A glutamine on a helix of the bacterial protein MafB sits at the centre of this site, with a loop on one side and a largely nonpolar stretch of helix on the other. The binder is a nanobody, numbered here sequentially along the chain rather than by an antibody scheme. However plausible they look, all the structures and binding effects are computed, not measured.

MafB target: MPTGNLSRGSTGRTAPNDLKEQLAMGSAMSNPSAGIALPNVKMADTRWSMTEGWVKMRQNVNNVEIHYVQNTKTGMVDDFKFK

Starting nanobody: QVQLQESGGGLVQAGGSLRLSCAASGSISSSNVMGWYRQAPGKQREFVAISLGSVSYYAGSVKGRFTISRDNAKNTVYLQMNSLEPEDTAVYYCNVDSGGELYWGQGTQVTVSA

Predicted complex (target, then binder):
């Protein structure tokens, strides 16, 4: 039974498997505005609604794909994960 | 070669506080990324907090309650955990990069009773 009304991606891993992933995540977290915005991606989780200014973001650092969300009004970030 | 040892875990009532420590026994530098992760029974290990230089980032579930800090002179990273909830119950692990490798500690159990 689902405990919420929001979907999450199937690859919501947040722990690194190796050094490459740890360094890549640290880099993405240190400079989130350097990422590429994906404004056409559906923002299904109400914690991060598009009407409140949230957009899906991605970075690829040393061939490590990292997704997160960023608020275009406030600059706040959340939901960093490996893909 | 780096060895990491977590300490400070234990049993605490909801609303309480604990301070975890992670001491490194080898060479590490202030530019190394150090982090805290946790694993509850039946779940995958999940991100809690990370420290790199002056930057800190927290999982949304712990923001405002947990604080990562670092004492580079002692090769130690800390996790101050306040306002603990039963959902924070897990084995807590620290990690650090060094010499081209990622090292993990053995873990320290934190149990939060209702």
């Amino acid at each position: 039974m689902p405990t919420g009304n929001l979907s999450r991606g199937s690859t919501g891993r947040t722990a690194p498997n190796d050094l490459k992933e740890q360094l890549a995540m640290g880099s993405a977290m240190s400079n989130p505005s350097a990422g590429i915005a994906l404004p056409n991606v559906k923002m299904a989780d109400t914690r991060w609604s598009m009407t409140e200014g949230w957009v899906k973001m991605r970075q690829n650092v040393n061939n490590v794909e990292i997704h997160y969300v960023q608020n275009t009004k406030t600059g706040m970030v959340d939901d960093f994960k490996f893909k | 070669q780096v060895q990491l040892q977590e300490s400070g875990g234990g049993l605490v009532q909801a609303g309480g506080s604990l301070r975890l420590s992670c001491a490194a026994s080898g060479s590490i530098s202030s530019s190394n990324v150090m982090g805290w992760y946790r694993q509850a029974p039946g779940k995958q290990r999940e991100f809690v907090a990370i420290s790199l230089g002056s930057v800190s980032y927290y999982a949304g579930s712990v923001k405002g309650r947990f604080t990562i800090s670092r004492d580079n002179a002692k090769n130690t990273v800390y996790l101050q955990m306040n306002s603990l909830e039963p959902e924070d119950t897990a084995v807590y692990y620290c990690n650090v990069d060094s010499g081209g490798e990622l090292y993990w500690g053995q873990g320290t159990q934190v149990t939060v009773s209702a």

That glutamine, Gln22, initially hydrogen bonds to the binder's Tyr37, Asn95 and the backbone of Val33. The nanobody's framework covers the target loop from Thr14 to Pro16, CDR3 lies against Leu19, and CDR2 reaches Gly26, Met29 and Phe80. Every mutation is in the binder, and each mutant is built on and compared with the incumbent, the best design so far.

Model output for Asn95Glu: severely impaired binding. The CDR3 asparagine hydrogen bonds to the target's Gln22, whereas the glutamate mutant has no reliable docking. A longer, charged side chain probably fits poorly where a small neutral amide serves.

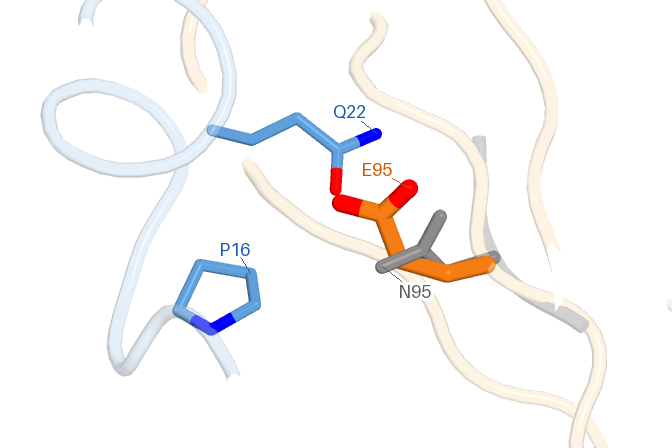
Asn95Glu, overlaid on the earlier pose near target Pro16 and Gln22, with the old side chain gray, the new one orange and target residues blue. Throughout, dashed lines are the polar contacts of just the one model drawn; the text follows the consensus of the predictions, so the two can differ.

The Leu52Tyr/Leu102Val variant is predicted to bind far more weakly than the incumbent. Leu52 in CDR2 rests on the target's Gly26, and Leu102 in CDR3 spans Pro16, Asp18, Leu19 and Gln22. The mutant finds no convincing position. Tyrosine may crowd the helix or valine may fall short, but the pair cannot tell us which.

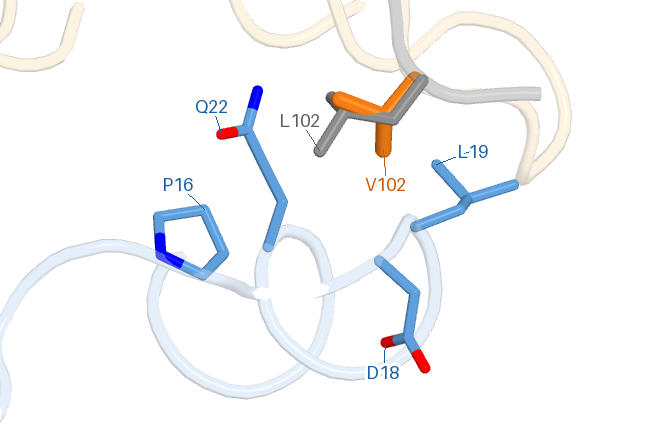
Leu102Val, overlaid on the earlier pose beside target Pro16, Asp18, Leu19 and Gln22.

My reading of the prediction is that Tyr57Ala strengthens binding. The CDR2 tyrosine lies against the target's Met29 and Phe80, and alanine keeps only Met29. In exchange, the binder's Val55 meets Ser30 and its Gly60 backbone hydrogen bonds to Asp78. Removing the ring seems to let this region settle closer, and Ala57 is carried forward.

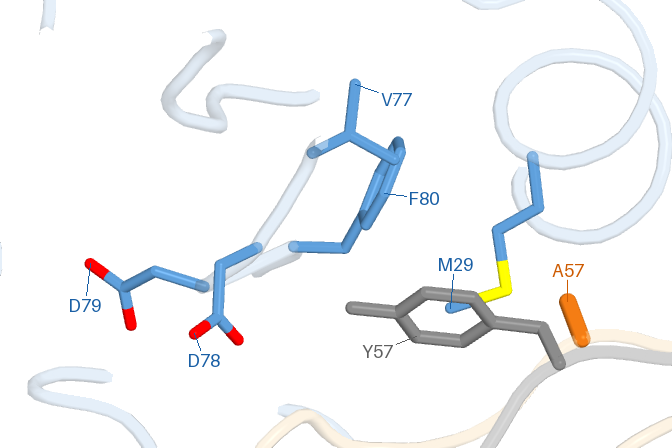
Tyr57Ala with target Met29 and the stretch from Val77 to Phe80.

The thing to know about Leu102Asn is that it greatly weakens the modelled interaction. Leucine's contacts from the target's Pro16 to Gln22 give way to an uncertain placement. Asparagine is similar in size but polar, so I infer that the proline and Leu19 need a hydrocarbon partner.

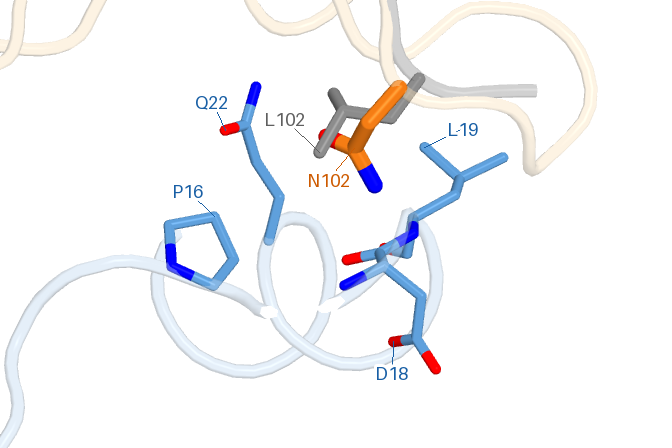
Leu102Asn, overlaid on the earlier pose beside target Pro16, Asp18, Leu19 and Gln22.

For Val33Pro/Glu101Thr, the model reports badly impaired binding. Val33 in CDR1 leans on the target's Gln22 and bonds to it through the backbone, while Glu101 in CDR3 only grazes Leu19. No dependable complex emerges. Proline lacks a backbone NH and restricts the chain, which makes it a suspect, though threonine may contribute.

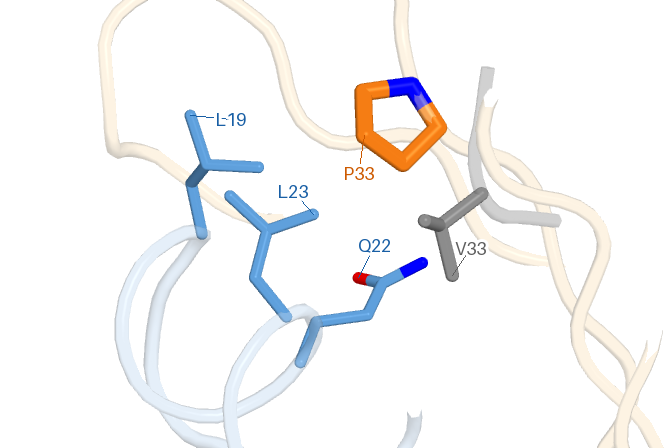
Val33Pro with target Leu19, Gln22 and Leu23.

The Asn95Gln variant is a much weaker binder than the incumbent in the prediction. Yet glutamine keeps the hydrogen bond to the target's Gln22 and adds some packing against it, so the contacts do not explain the loss. Taken with the glutamate, it suggests that one extra methylene is too much here, even without a charge.

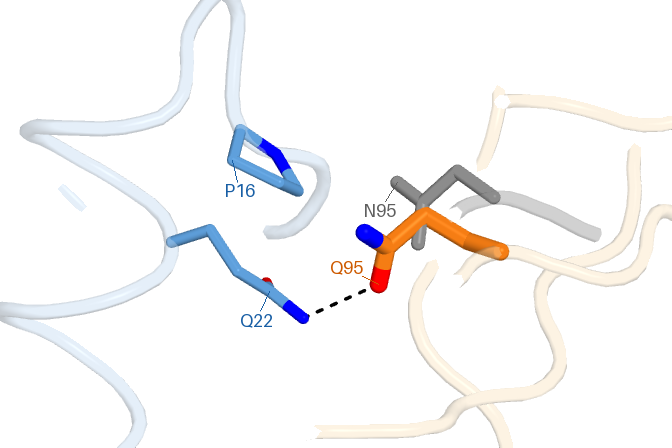
Asn95Gln with target Pro16 and Gln22.

Going by the model, my guess is that Glu101Tyr weakens binding sharply. Glutamate makes only glancing contact with the target's Leu19, yet with tyrosine the docking becomes uncertain. So slight a contact cannot account for this, and the effect may be on the shape of CDR3.

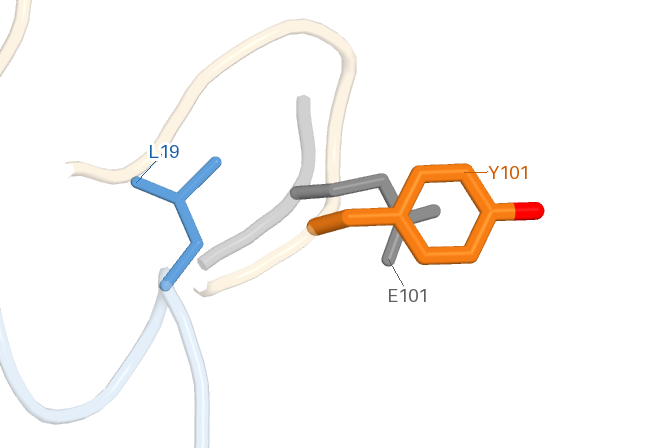
Glu101Tyr with target Leu19.

What matters about Ile50Leu/Gly100Asn is a large predicted loss of binding. Ile50 in CDR2 just brushes the target's Gly26 and Met29, and leucine sits more firmly on Gly26. In CDR3, Gly100 skims Leu19, while asparagine makes no consistent contact. The loop may need glycine's backbone freedom, but neither mutation is tested alone.

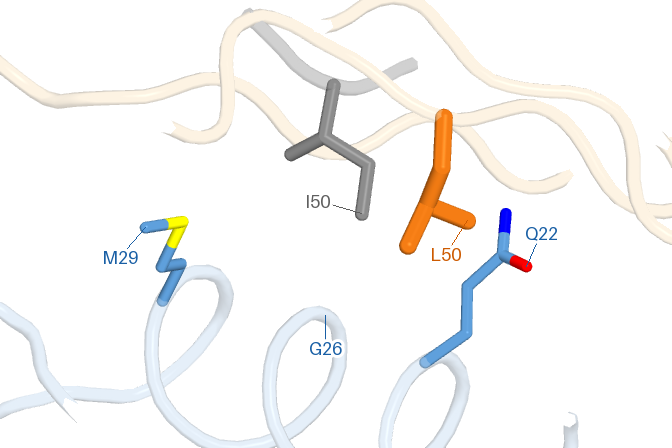
Ile50Leu with target Gln22, Gly26 and Met29.

Model output for Ile50Asn: greatly impaired binding. The nanobody shifts, asparagine only grazes the target's Met29 and Val77, and the binder's Val33 loses its backbone bond to Gln22. A polar amide is presumably a poor match for the nonpolar surface that isoleucine faces around Gly26 and Met29.

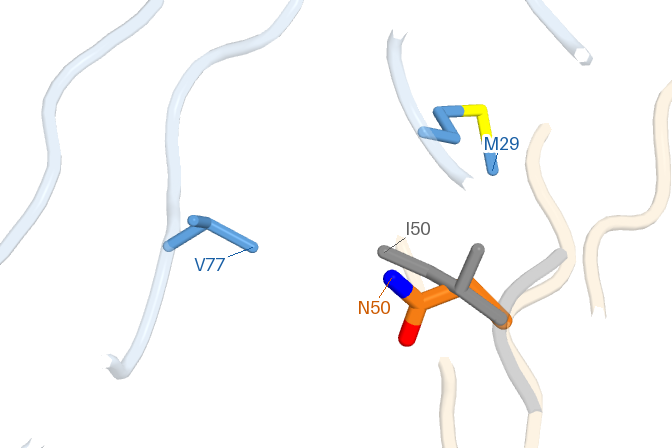
Ile50Asn near target Met29 and Val77, with the old binder overlaid on the new pose.

The Val33Thr/Asp97Phe variant is expected to bind far less well than the incumbent. Val33 normally engages the target's Gln22, and Asp97 in CDR3 lies against Leu19, but this mutant has no credible docking. Threonine preserves valine's shape, so I suspect the larger change, a ring replacing a short acid.

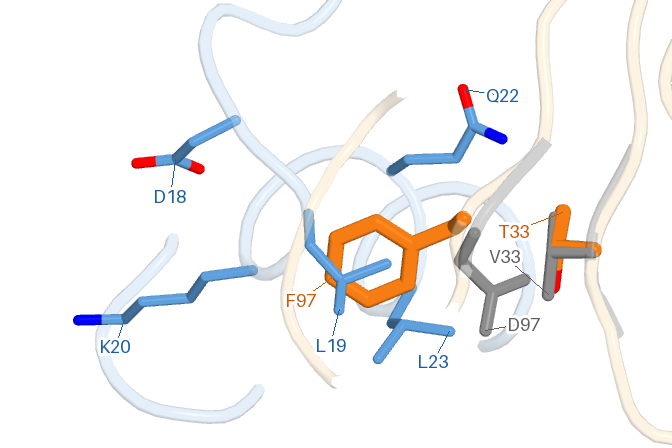
Val33Thr/Asp97Phe, overlaid on the earlier pose near target Asp18, Leu19, Lys20, Gln22 and Leu23.

I take from the calculation that Leu102Gly weakens binding drastically. Nothing replaces the side chain that covers the target's Pro16, Asp18, Leu19 and Gln22, and the model cannot place the binder with confidence. Leucine apparently needs to fill this space, and glycine may also loosen the loop.

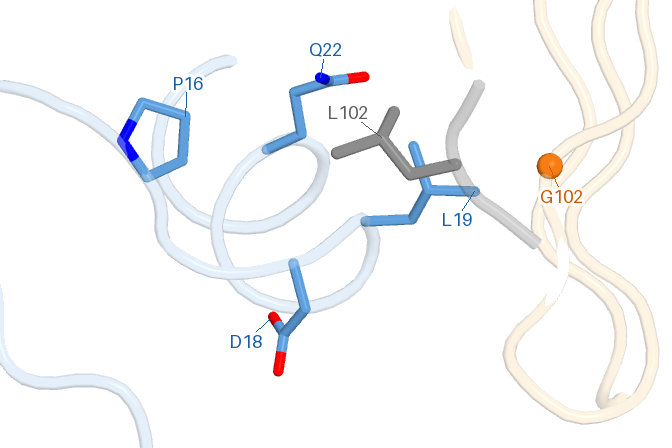
Leu102Gly with target Pro16, Asp18, Leu19 and Gln22.

The thing to know about Val33Thr/Ile50Leu is that it greatly strengthens the predicted interaction. Where valine bonds to the target's Gln22 through its backbone, threonine offers a hydroxyl, and it both hydrogen bonds to Gln22 and packs against Gln22 and Leu23. Leucine turns isoleucine's marginal contacts into real packing on Met25, Gly26 and Met29, probably because it branches farther out and reaches the flat spot that glycine leaves on the helix. The binder's Gly60 gives up its bond to Asp78, evidently an affordable loss.

Both mutations have appeared in poor mutants with other partners, so a bad pair need not condemn each member. I cannot divide the credit between them, and both join Ala57 in the incumbent.

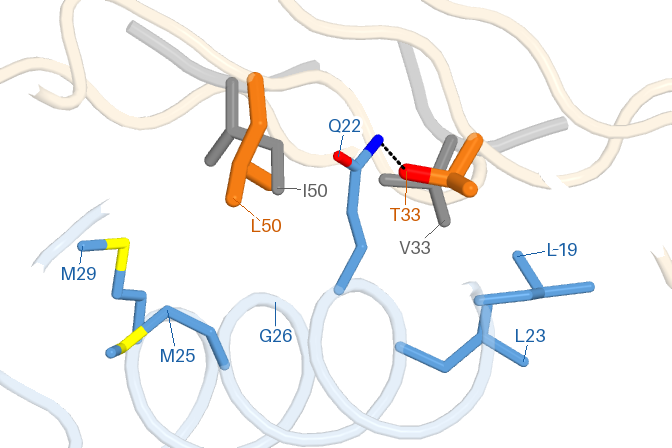
Val33Thr/Ile50Leu with target Leu19, Gln22, Leu23, Met25, Gly26 and Met29.

For Leu52Val/Leu102Ile, the computed result is much poorer binding. The nanobody shifts, position 52 trades the target's Gly26 for Met29, and the binder's Leu50 also comes off Gly26. Isoleucine retains only Leu19 from Leu102's broad patch. Both new residues are hydrophobic but branch next to the backbone, so shape seems to matter on at least one side.

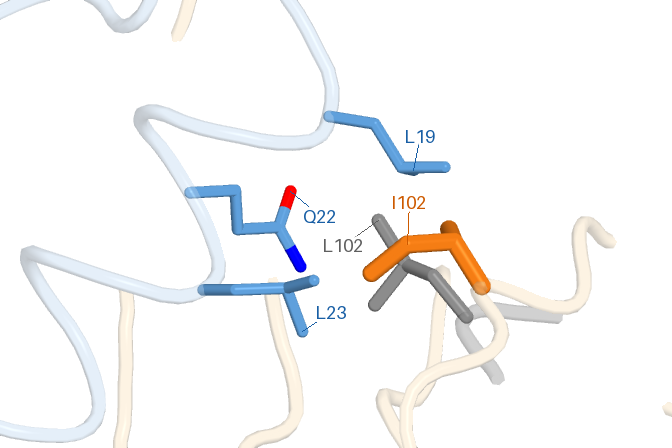
Leu102Ile near target Leu19, Gln22 and Leu23, with the old binder overlaid on the new pose.

The Asn95Pro/Asp97Tyr variant is modelled as a far weaker binder than the incumbent. The original residues contact the target's Gln22 and Leu19 respectively, and their replacements yield no trustworthy complex. Proline cannot supply asparagine's hydrogen bond, and either it or the tyrosine could distort CDR3.

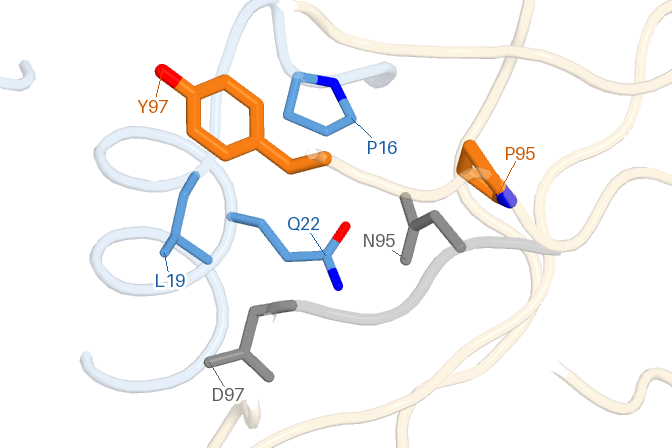
Asn95Pro/Asp97Tyr, overlaid on the earlier pose near target Pro16, Leu19 and Gln22.

My expectation from the model is that Leu52Arg/Leu102Arg weakens binding severely. Long, charged side chains replace the leucines on the target's Gly26 and its Pro16 to Gln22 patch, and no clear docking remains. Asp18 might look like a salt-bridge partner, but it does not rescue this pair.

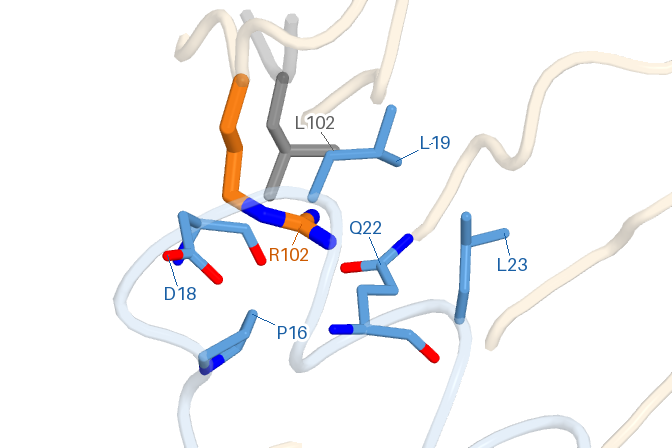
Leu102Arg, overlaid on the earlier pose beside target Pro16, Asp18, Leu19, Gln22 and Leu23.

The point about Val55His/Asp97Tyr is that it greatly weakens the computed interaction. Val55 in CDR2 touches the target's Ser30 and Asp97 touches Leu19, and with rings at both positions the placement is unreliable. An aromatic at 97 recurs in poor mutants, so histidine's share is unknown.

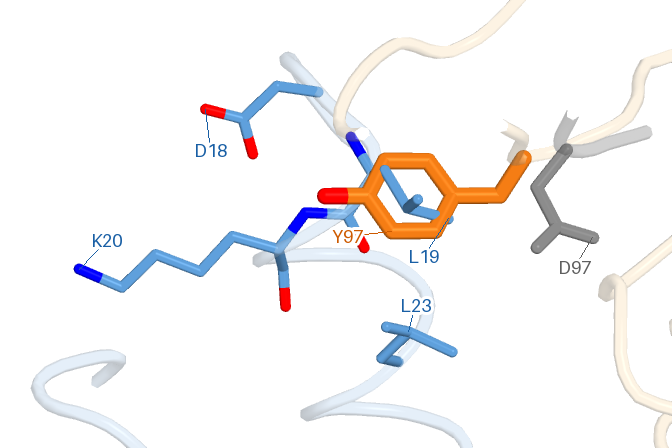
Asp97Tyr, overlaid on the earlier pose near target Asp18, Leu19, Lys20 and Leu23.

Model output for Thr33Val/Asp97Tyr: heavily impaired binding. The nanobody docks differently, with position 33 leaving the target's Gln22 and Leu23 for Met29. Tyr97 abandons Leu19 to lie against Thr14, Met29, Asp79 and Phe80, and it hydrogen bonds to the Phe80 backbone. Valine at 33 is compatible with the original arrangement, so I suspect the tyrosine, whose new contacts come at the expense of that arrangement.

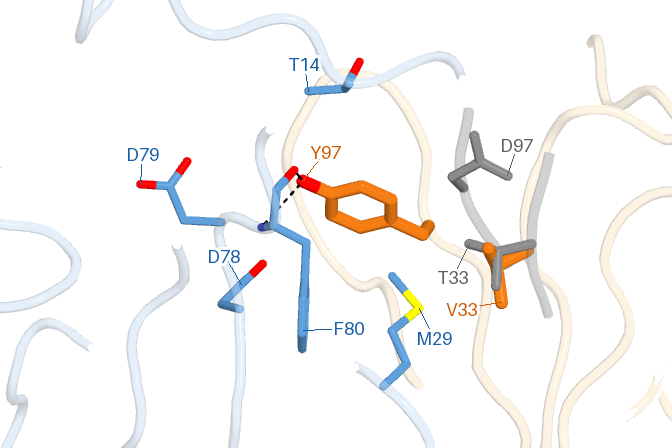
Thr33Val/Asp97Tyr near target Thr14, Met29, Asp78, Asp79 and Phe80, with the old binder overlaid on the new pose.

The Asn95Tyr/Leu102Met variant is predicted to be much weaker than the incumbent. Both original side chains meet the target's Gln22, and the mutant has no well-defined position. Methionine is a fairly mild substitute for leucine, but tyrosine is probably too large where even glutamine fares badly.

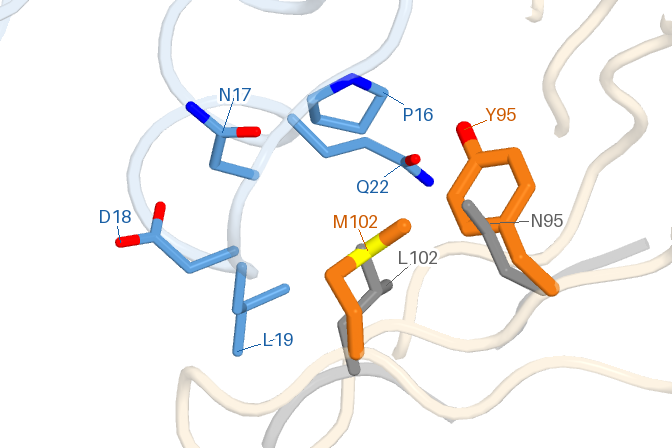
Asn95Tyr/Leu102Met, overlaid on the earlier pose beside target Pro16 to Leu19 and Gln22.

My guess, following the prediction, is that Thr33Gln/Asn95Tyr weakens binding a great deal. Two short hydrogen-bonding partners of the target's Gln22 become longer ones, and the docking is again doubtful. Both newcomers can form hydrogen bonds, so reach and crowding are the likelier problems.

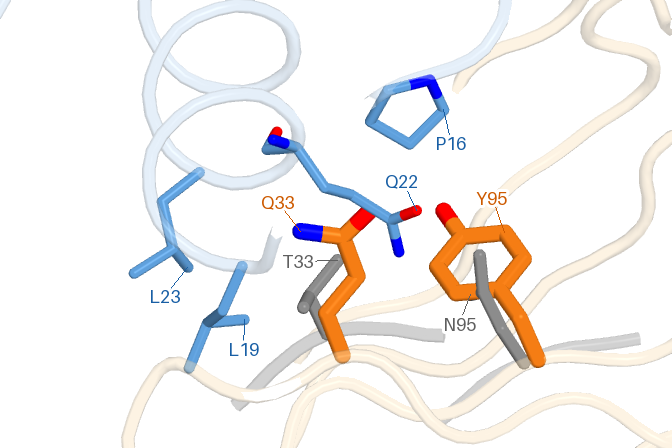
Thr33Gln/Asn95Tyr, overlaid on the earlier pose near target Pro16, Leu19, Gln22 and Leu23.

The best design overall is Val33Thr/Ile50Leu/Tyr57Ala, which has a confidently modelled interface and is predicted to bind far better than the starting nanobody.

Its sequence: QVQLQESGGGLVQAGGSLRLSCAASGSISSSNTMGWYRQAPGKQREFVALSLGSVSAYAGSVKGRFTISRDNAKNTVYLQMNSLEPEDTAVYYCNVDSGGELYWGQGTQVTVSA

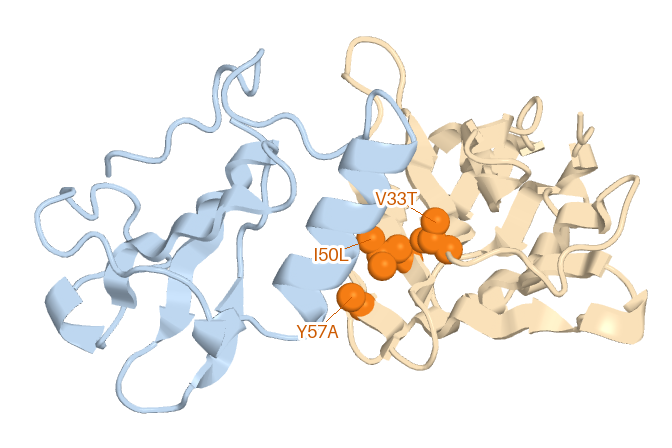
The final complex, with MafB pale blue, the nanobody pale orange and the side chains that differ from the start as orange spheres.

The predictions favor a binder that surrounds MafB's Gln22 with closely fitted hydrogen-bonding partners: Thr33, Tyr37 and the short, neutral Asn95. They favor leucine at 102 across the target's Pro16 to Gln22 patch, and leucines at 50 and 52 over Gly26, with the small Val55 and Ala57 beside Ser30 and Met29. The framework's Tyr37, Arg45, Phe47 and Trp104 cover the target's Thr14 to Pro16 loop, though none is varied here.

They argue against lengthening 95, putting a polar amide at 50 or 102, stripping the side chain from 102, and placing tyrosine at 57 or 101. Aromatics at 97 look unfavorable too, although they appear only in pairs. On this surface, the predictions favor modest side chains that fit the existing pose over bulkier ones that reach for more contacts.